Researcher: The target is a rhodanese domain-containing protein from Streptomyces: MWRRGAGPPDDDWMGKRETPEEAVRRLGREAFGFLREAGFAGPHDIDGGFEYAGQGLRITIYYYFWKKEAEVVADVRVLDDSGLKVYAGIAQLYAECGFGAVNHLPGSADSARLADLRVRAFAAALGALLPFLLAPDRTALVRRASARP

The starting design is a 64-residue minibinder: MTPEEKERTASAAEDLAEQVADLLEALGAKMAEVGDPEEAEAITRWAIKKVGHGLFHFKNDVRQ

A model of the two together, with the target as the first chain:
């Protein structure tokens, strides 16, 4: 099992502090509610975070803690009747659409505060990407983005 | 497949992923002997993350 929710405690511990995974889950409806207005179902709990589903897409945001990586991961997957076709990170999609560089959307987060910032940035980027992800040629877009480092 | 069998298979896949990561690290070390060490590390980290992220999606889909 990939390790989830074990990231370092947030800043000041003068009481129970939110973990990075808890921050990701808290933001699922708060930051991504615009997806429900666009016809997606969610948020659905998954290991480490949440997922929205609709229109042949799965949008997954989770906290990843494995092999020295402590990060928020945000992916878009294109599915059809035969199953998963392709997927790409939101940062790579953002760059492929010309909105900015991949490193404008870092995932690294060793605290709930940074995880909160990362999730909010991914939500804003997804808002800009959504028209492209709902377009007829979105599979080609996601495939091109999937090839980006 | 029963839930128990699915979980055993997922656990076995995690064990294999650990071995694949070890091999990728060894490959990265060889690349660093003949090329730019920073580039070798970046490629290796990228490859290991692809393994981890891919398995994460597979396991979560199976459990849904």
């Amino acid at each position: 099992m990939w390790r989830r929710g074990a990231g370092p405690p947030d800043d000041d511990w003068m009481g129970k502090r939110e973990t990075p995974e808890e921050a990701v889950r808290r933001l699922g409806r708060e930051a991504f509610g615009f997806l429900r207005e666009a016809g997606f179902a969610g948020p659905h709990d998954i290991d480490g975070g949440f997922e929205y589903a609709g229109q042949g897409l799965r949008i997954t945001i989770y906290y990843y803690f494995w092999k020295k990586e402590a990060e928020v991961v945000a992916d878009v997957r294109v599915l059809d009747d035969s199953g998963l076709k392709v997927y790409a990170g939101i940062a790579q999609l953002y760059a492929e659409c010309g909105f900015g560089a991949v490193n404008h959307l870092p995932g690294s987060a060793d605290s709930a505060r940074l995880a909160d910032l990362r999730v909010r940035a991914f939500a804003a980027a997804l808002g800009a990407l959504l028209p492209f992800l709902l377009a007829p040629d979105r599979t080609a877009l996601v495939r091109r983005a999937s090839a980006r480092p | 497949m029963t839930p128990e069998e699915k979980e055993r298979t997922a656990s076995a896949a995690e064990d294999l992923a650990e071995q694949v990561a070890d091999l990728l690290e060894a490959l990265g070390a060889k690349m660093a002997e003949v090329g730019d060490p920073e580039e070798a590390e970046a490629i290796t980290r990228w490859a290991i993350k692809k393994v981890g992220h891919g398995l994460f999606h597979f396991k979560n889909d199976v459990r849904q």

Where do they meet?

Modeller: Binder helix 2 lies across the target's strands, meeting target Y62, Y64 and Y87 and the charged E69, E71, D75 and R77. Helix 1 reaches target W66 and K67. Every structure and binding effect here is computed, not measured.

Researcher: The first step is V51→I, L55→P and N60→M, in helix 2. Only N60 touches the target, at I46 and the D47 backbone. How should this rank against the start?

Modeller: Far below in predicted binding, so the start remains the working design. No reliable pose emerges. Proline probably disrupts the helix, though its effect isn't isolated.

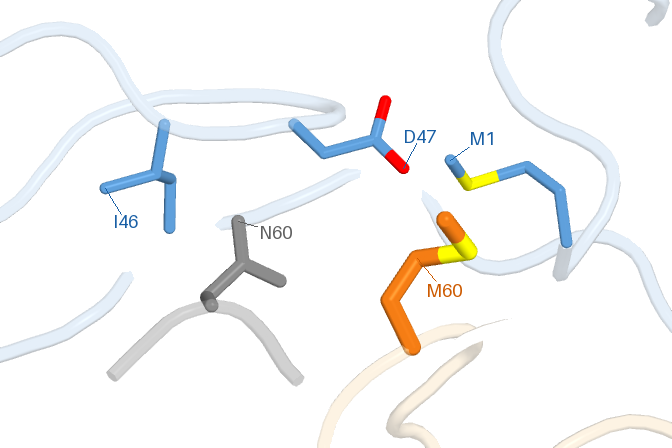
Binder N60→M overlaid on the earlier pose, with the old side chain gray, the new one orange, and target M1, I46 and D47 blue. Dashes in these pictures mark polar contacts in a single prediction; the description keeps to bonds found in a majority of the models.

Researcher: Binder F56 rests against target W2, I46, D47 and Y62. Would F56→I, with Q19→N, E25→I and A26→V at noncontacting positions, leave binding unaffected?

Modeller: No, predicted binding rises, and all four enter the working design. I56 keeps only target Y62, and the other three make no steady contact, so the contacts don't explain the gain.

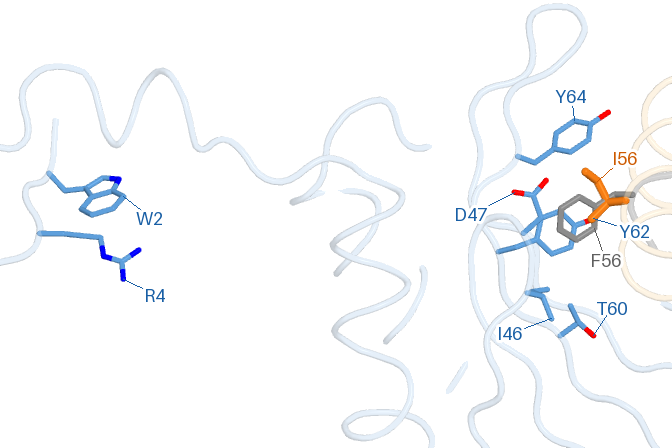
Binder F56→I near target W2, I46, D47 and Y62.

Researcher: Tighter or looser after I43→L, at a helix 2 position without target contact?

Modeller: Neither, as modelled, so I43 stays. The similarly hydrophobic leucine finds no partner either.

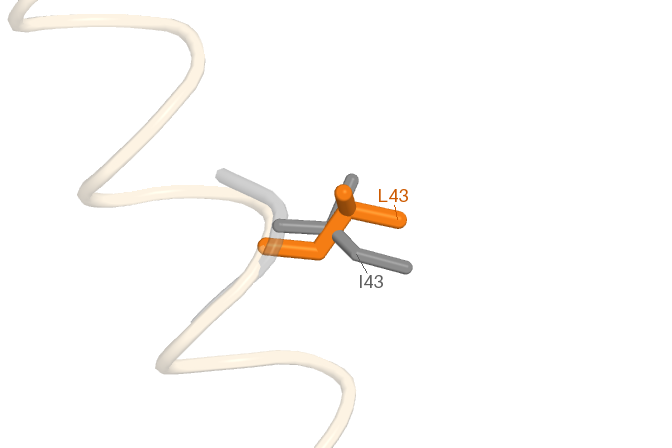
Binder I43→L, with no target residue close enough to draw.

Researcher: Binder G52 grazes target Y64 and W66. Is G52→L likely to strengthen binding?

Modeller: No, it is predicted to weaken it. Leucine meets both rings, but binder A17 and E18 lose contacts with target W66. The added bulk may displace helix 1.

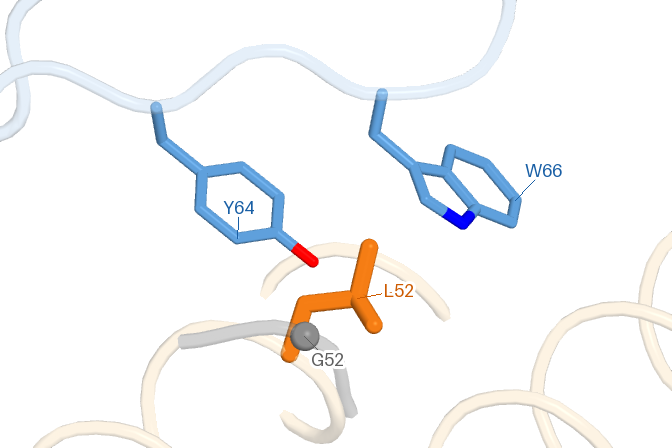
Binder G52→L beside target Y64 and W66.

Researcher: Take A21→I, R45→K, G52→V and I56→T. Besides G52's light contacts, A21 touches target W66, R45 pairs with target E69, and I56 meets target Y62. True or false: this costs binding.

Modeller: True, the predicted loss is large, with no dependable pose. Crowding at 52 would fit the leucine result, but any of the four could contribute.

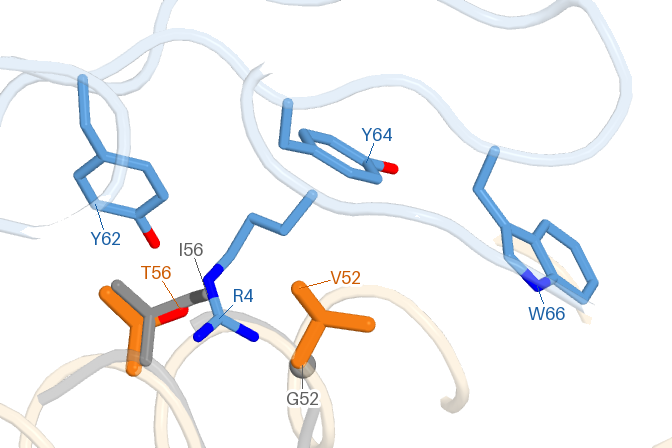
Binder I56→T and G52→V near target Y62, Y64 and W66.

Researcher: R63, near the binder's end, only brushes target D47. Where does R63→S rank?

Modeller: Level with the working design in predicted binding, and it isn't kept. Serine loses that contact, which apparently matters little.

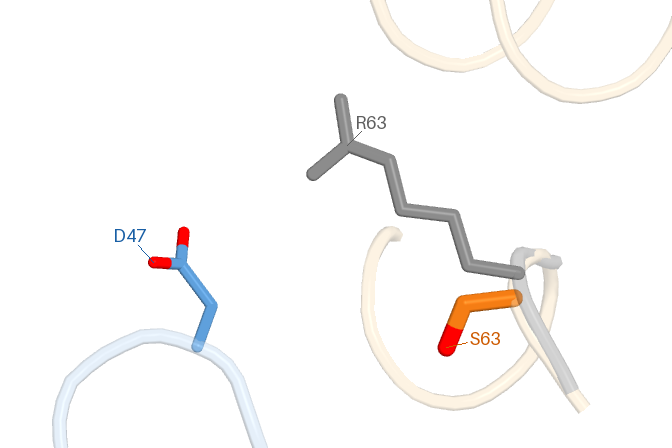
Binder R63→S near target D47.

Researcher: Binder A17 touches target W66, K49 meets target E69 and E71, and H53 hydrogen-bonds to target E71 amid Y64, V73 and Y87. Would A17→K, K49→L and H53→D leave binding unaffected?

Modeller: No, predicted binding drops sharply, and the binder cannot be placed reliably. Removing a positive charge and adding a negative one beside target glutamates is a plausible cause.

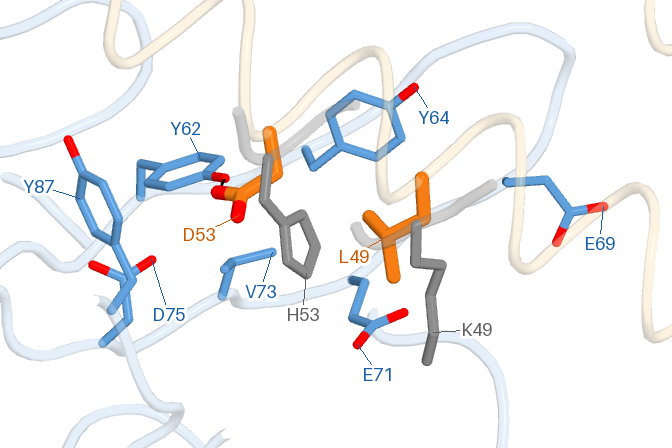
Binder H53→D and K49→L near target E69, E71 and D75.

Researcher: Tighter or looser after K49→T, K50→V, H53→F and G54→M? K49 and H53 hold target E71, K50 hydrogen-bonds to target S146, and the K50 and G54 backbones bond to target Y87.

Modeller: Far looser, by prediction, with no trustworthy pose. Phenylalanine keeps a ring but cannot make histidine's hydrogen bond, and both lysine charges go, so lost polar pairing may be responsible.

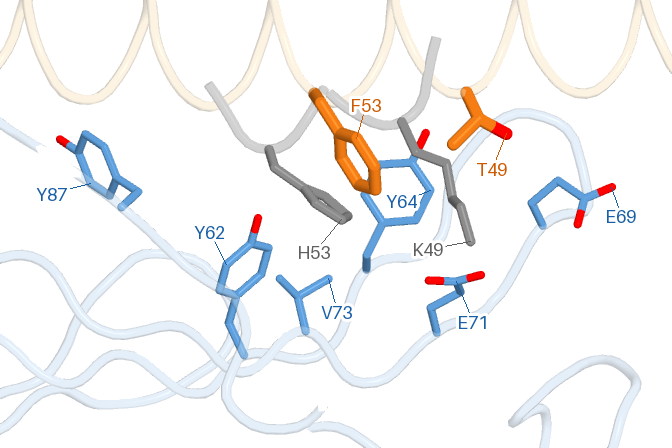
Binder H53→F and K49→T near target Y64, E69 and E71.

Researcher: Binder D61 forms salt bridges with target R58, R77 and K85. Is D61→P likely to strengthen binding?

Modeller: No, expected binding is much weaker, and the pose is uncertain. Proline removes the charge facing that basic patch and may also distort the helix end.

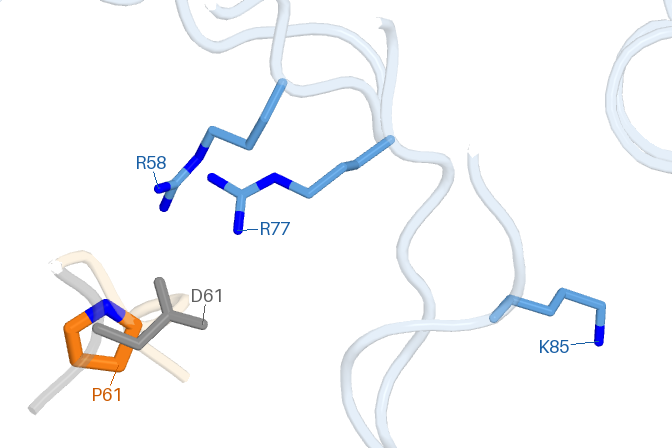
Binder D61→P near target R58, R77 and K85.

Researcher: True or false: A10→V, V34→T and I56→H cost binding. A10 in helix 1 and V34 in the loop lack target contacts, while I56 touches target Y62.

Modeller: False, predicted binding improves, and all three join the working design. H56 reaches target D47 as well as Y62, although binder N60 loses target I46. A polar ring may suit that mixed patch, but it isn't tested alone.

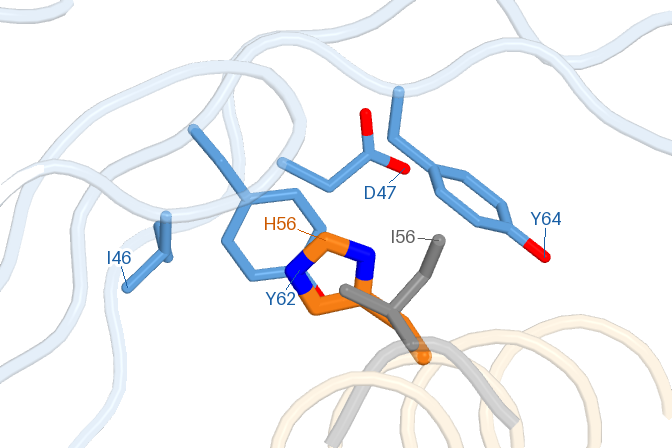
Binder I56→H near target D47 and Y62.

Researcher: How does H56→Y, at that same patch, rank when joined by T9→I, I25→Q and V26→L at noncontacting helix 1 positions?

Modeller: About level in the prediction, so none is kept. Tyrosine adds target I46 and Y64 and bonds to the D47 backbone, while binder N60 loses its bond there. These may offset each other.

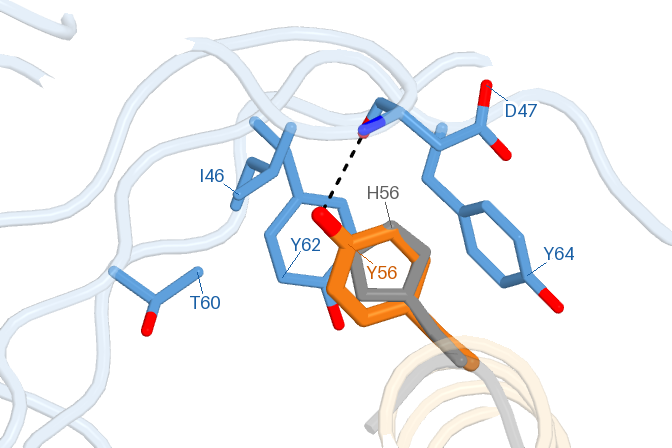
Binder H56→Y near target I46, D47, Y62 and Y64.

Researcher: Would A21→E, G54→I and H57→R leave binding unaffected? A21 skims target W66 and K67, G54's backbone bonds to target Y87, and H57 hydrogen-bonds to target D75 among T60, R77 and Y87.

Modeller: No, computed binding falls steeply. R57 pairs with target D75 but sits near the like-charged R77, I54 loses the backbone bond, and E21 has no steady partner. Repulsion and crowding may outweigh the new salt bridge.

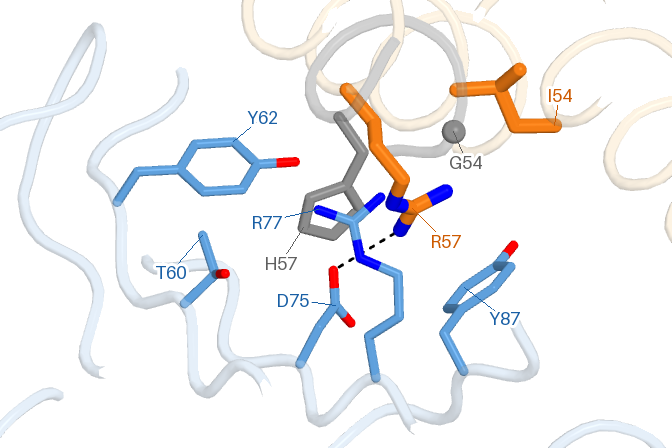
Binder H57→R and G54→I near target D75, R77 and Y87.

Researcher: Tighter or looser after G35→S, at a loop position without target contact?

Modeller: Much tighter, as predicted, and it becomes the working design. Serine makes no steady contact itself. Yet helix 1 loses contacts with target W66 and K67, while binder D15 and E18 gain target L84 and N19 bonds to the target K85 backbone. The loop may favor a different helix placement, but a similar shift accompanies the previous step's loss, so that alone doesn't explain the gain.

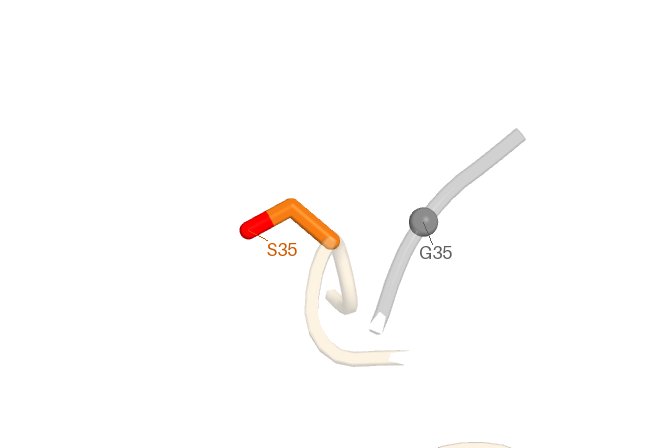
Binder G35→S, with no target residue close enough to draw.

Researcher: Are N19→Q, I43→D and H56→V likely to strengthen binding? N19 meets target K85 and Y87, I43 has no partner, and H56 touches target I46 and Y62 and bonds to the D47 backbone.

Modeller: No, they are predicted to weaken it greatly. Q19 loses the bond to target K85, and neither V56 nor binder N60 bonds to target D47. Those losses may matter, and aspartate at 43 could destabilize the fold.

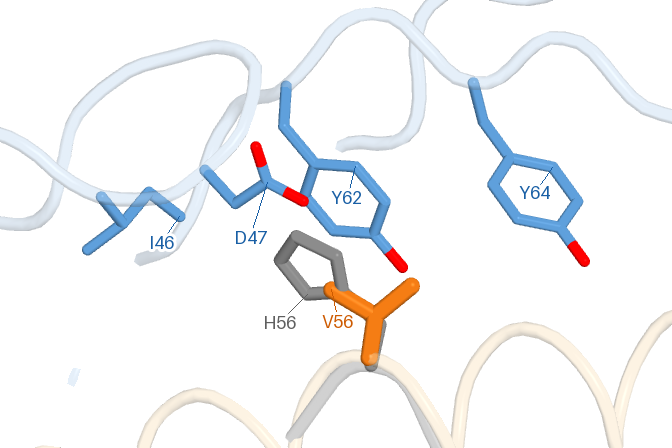
Binder H56→V near target D47, Y62 and Y64.

Researcher: True or false: E18→R, D61→P and R63→T cost binding. The old residues respectively touch target L84, pair with R77 and brush D47.

Modeller: True, modelled binding suffers heavily. R18 keeps target L84 and bonds to S82, but P61 and T63 have no steady contact. Proline is the main suspect, given its earlier result alone.

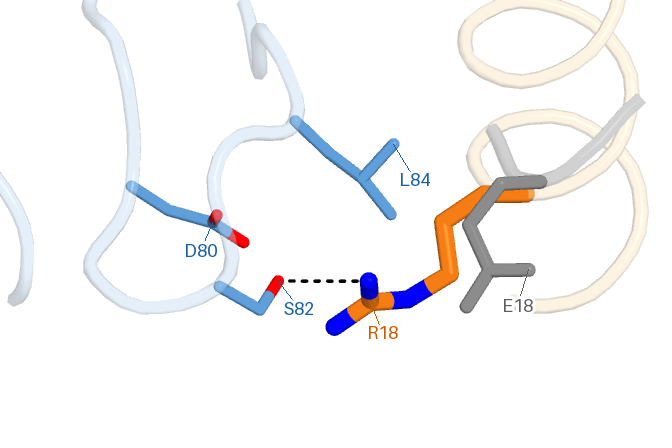
Binder E18→R near target D80, S82 and L84.

Researcher: Where do L16→F, W46→S, I48→K and H56→Y rank together? L16 has no partner, W46 lies against target A147, R148 and P149, I48 meets target W66, and H56 holds target I46, D47 and Y62.

Modeller: Far below the working design in predicted binding. S46 and K48 scarcely reach the target, F16 stays clear, and Y56 keeps histidine's partners. Since tyrosine appears tolerated earlier, lost hydrophobic contact at 46 and 48 is the likelier cause.

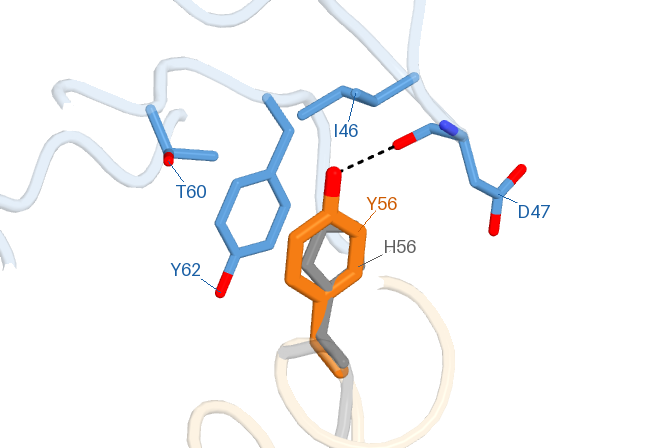
Binder H56→Y near target I46, D47, T60 and Y62.

Researcher: Which design comes out best?

Modeller: The one carrying Q19→N, E25→I, A26→V, A10→V, V34→T, G35→S and, by way of isoleucine, F56→H. Its modelled interface is confident, and its predicted binding far exceeds the start's: MTPEEKERTVSAAEDLAENVADLLIVLGAKMAETSDPEEAEAITRWAIKKVGHGLHHFKNDVRQ

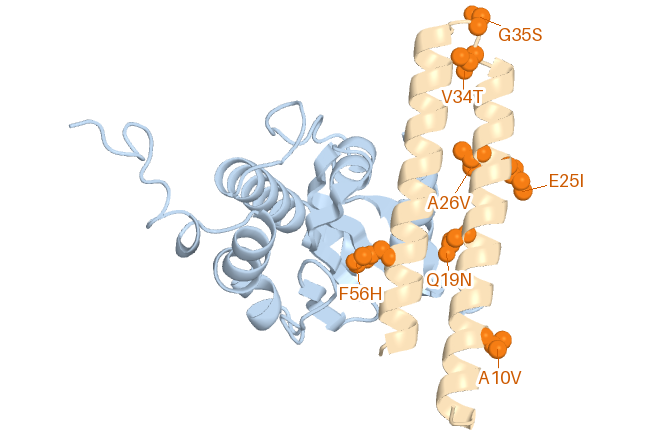
The final complex, with the target pale blue, the binder pale orange and side chains differing from the start as orange spheres.

Researcher: What does this target want from a binder?

Modeller: The predictions favor a helix 2 that matches the target's charges and polar groups: binder K49 at target E69, D61 at R77, and histidines 53, 56 and 57 bonding to E71, the D47 backbone and D75. They favor hydrophobic binder W46 and I48 against target P149 and W66, and glycines at 52 and 54 beside the target's rings. On helix 1, D15, E18 and N19 engage target L84, K85 and Y87. Most of these preferences are inferred from contacts and grouped changes, whereas the gain from loop serine 35 is isolated.

They argue against proline in helix 2, bulk at 52, and probably like charges near target E71 or R77. Extra contacts alone are no promise of better predicted binding.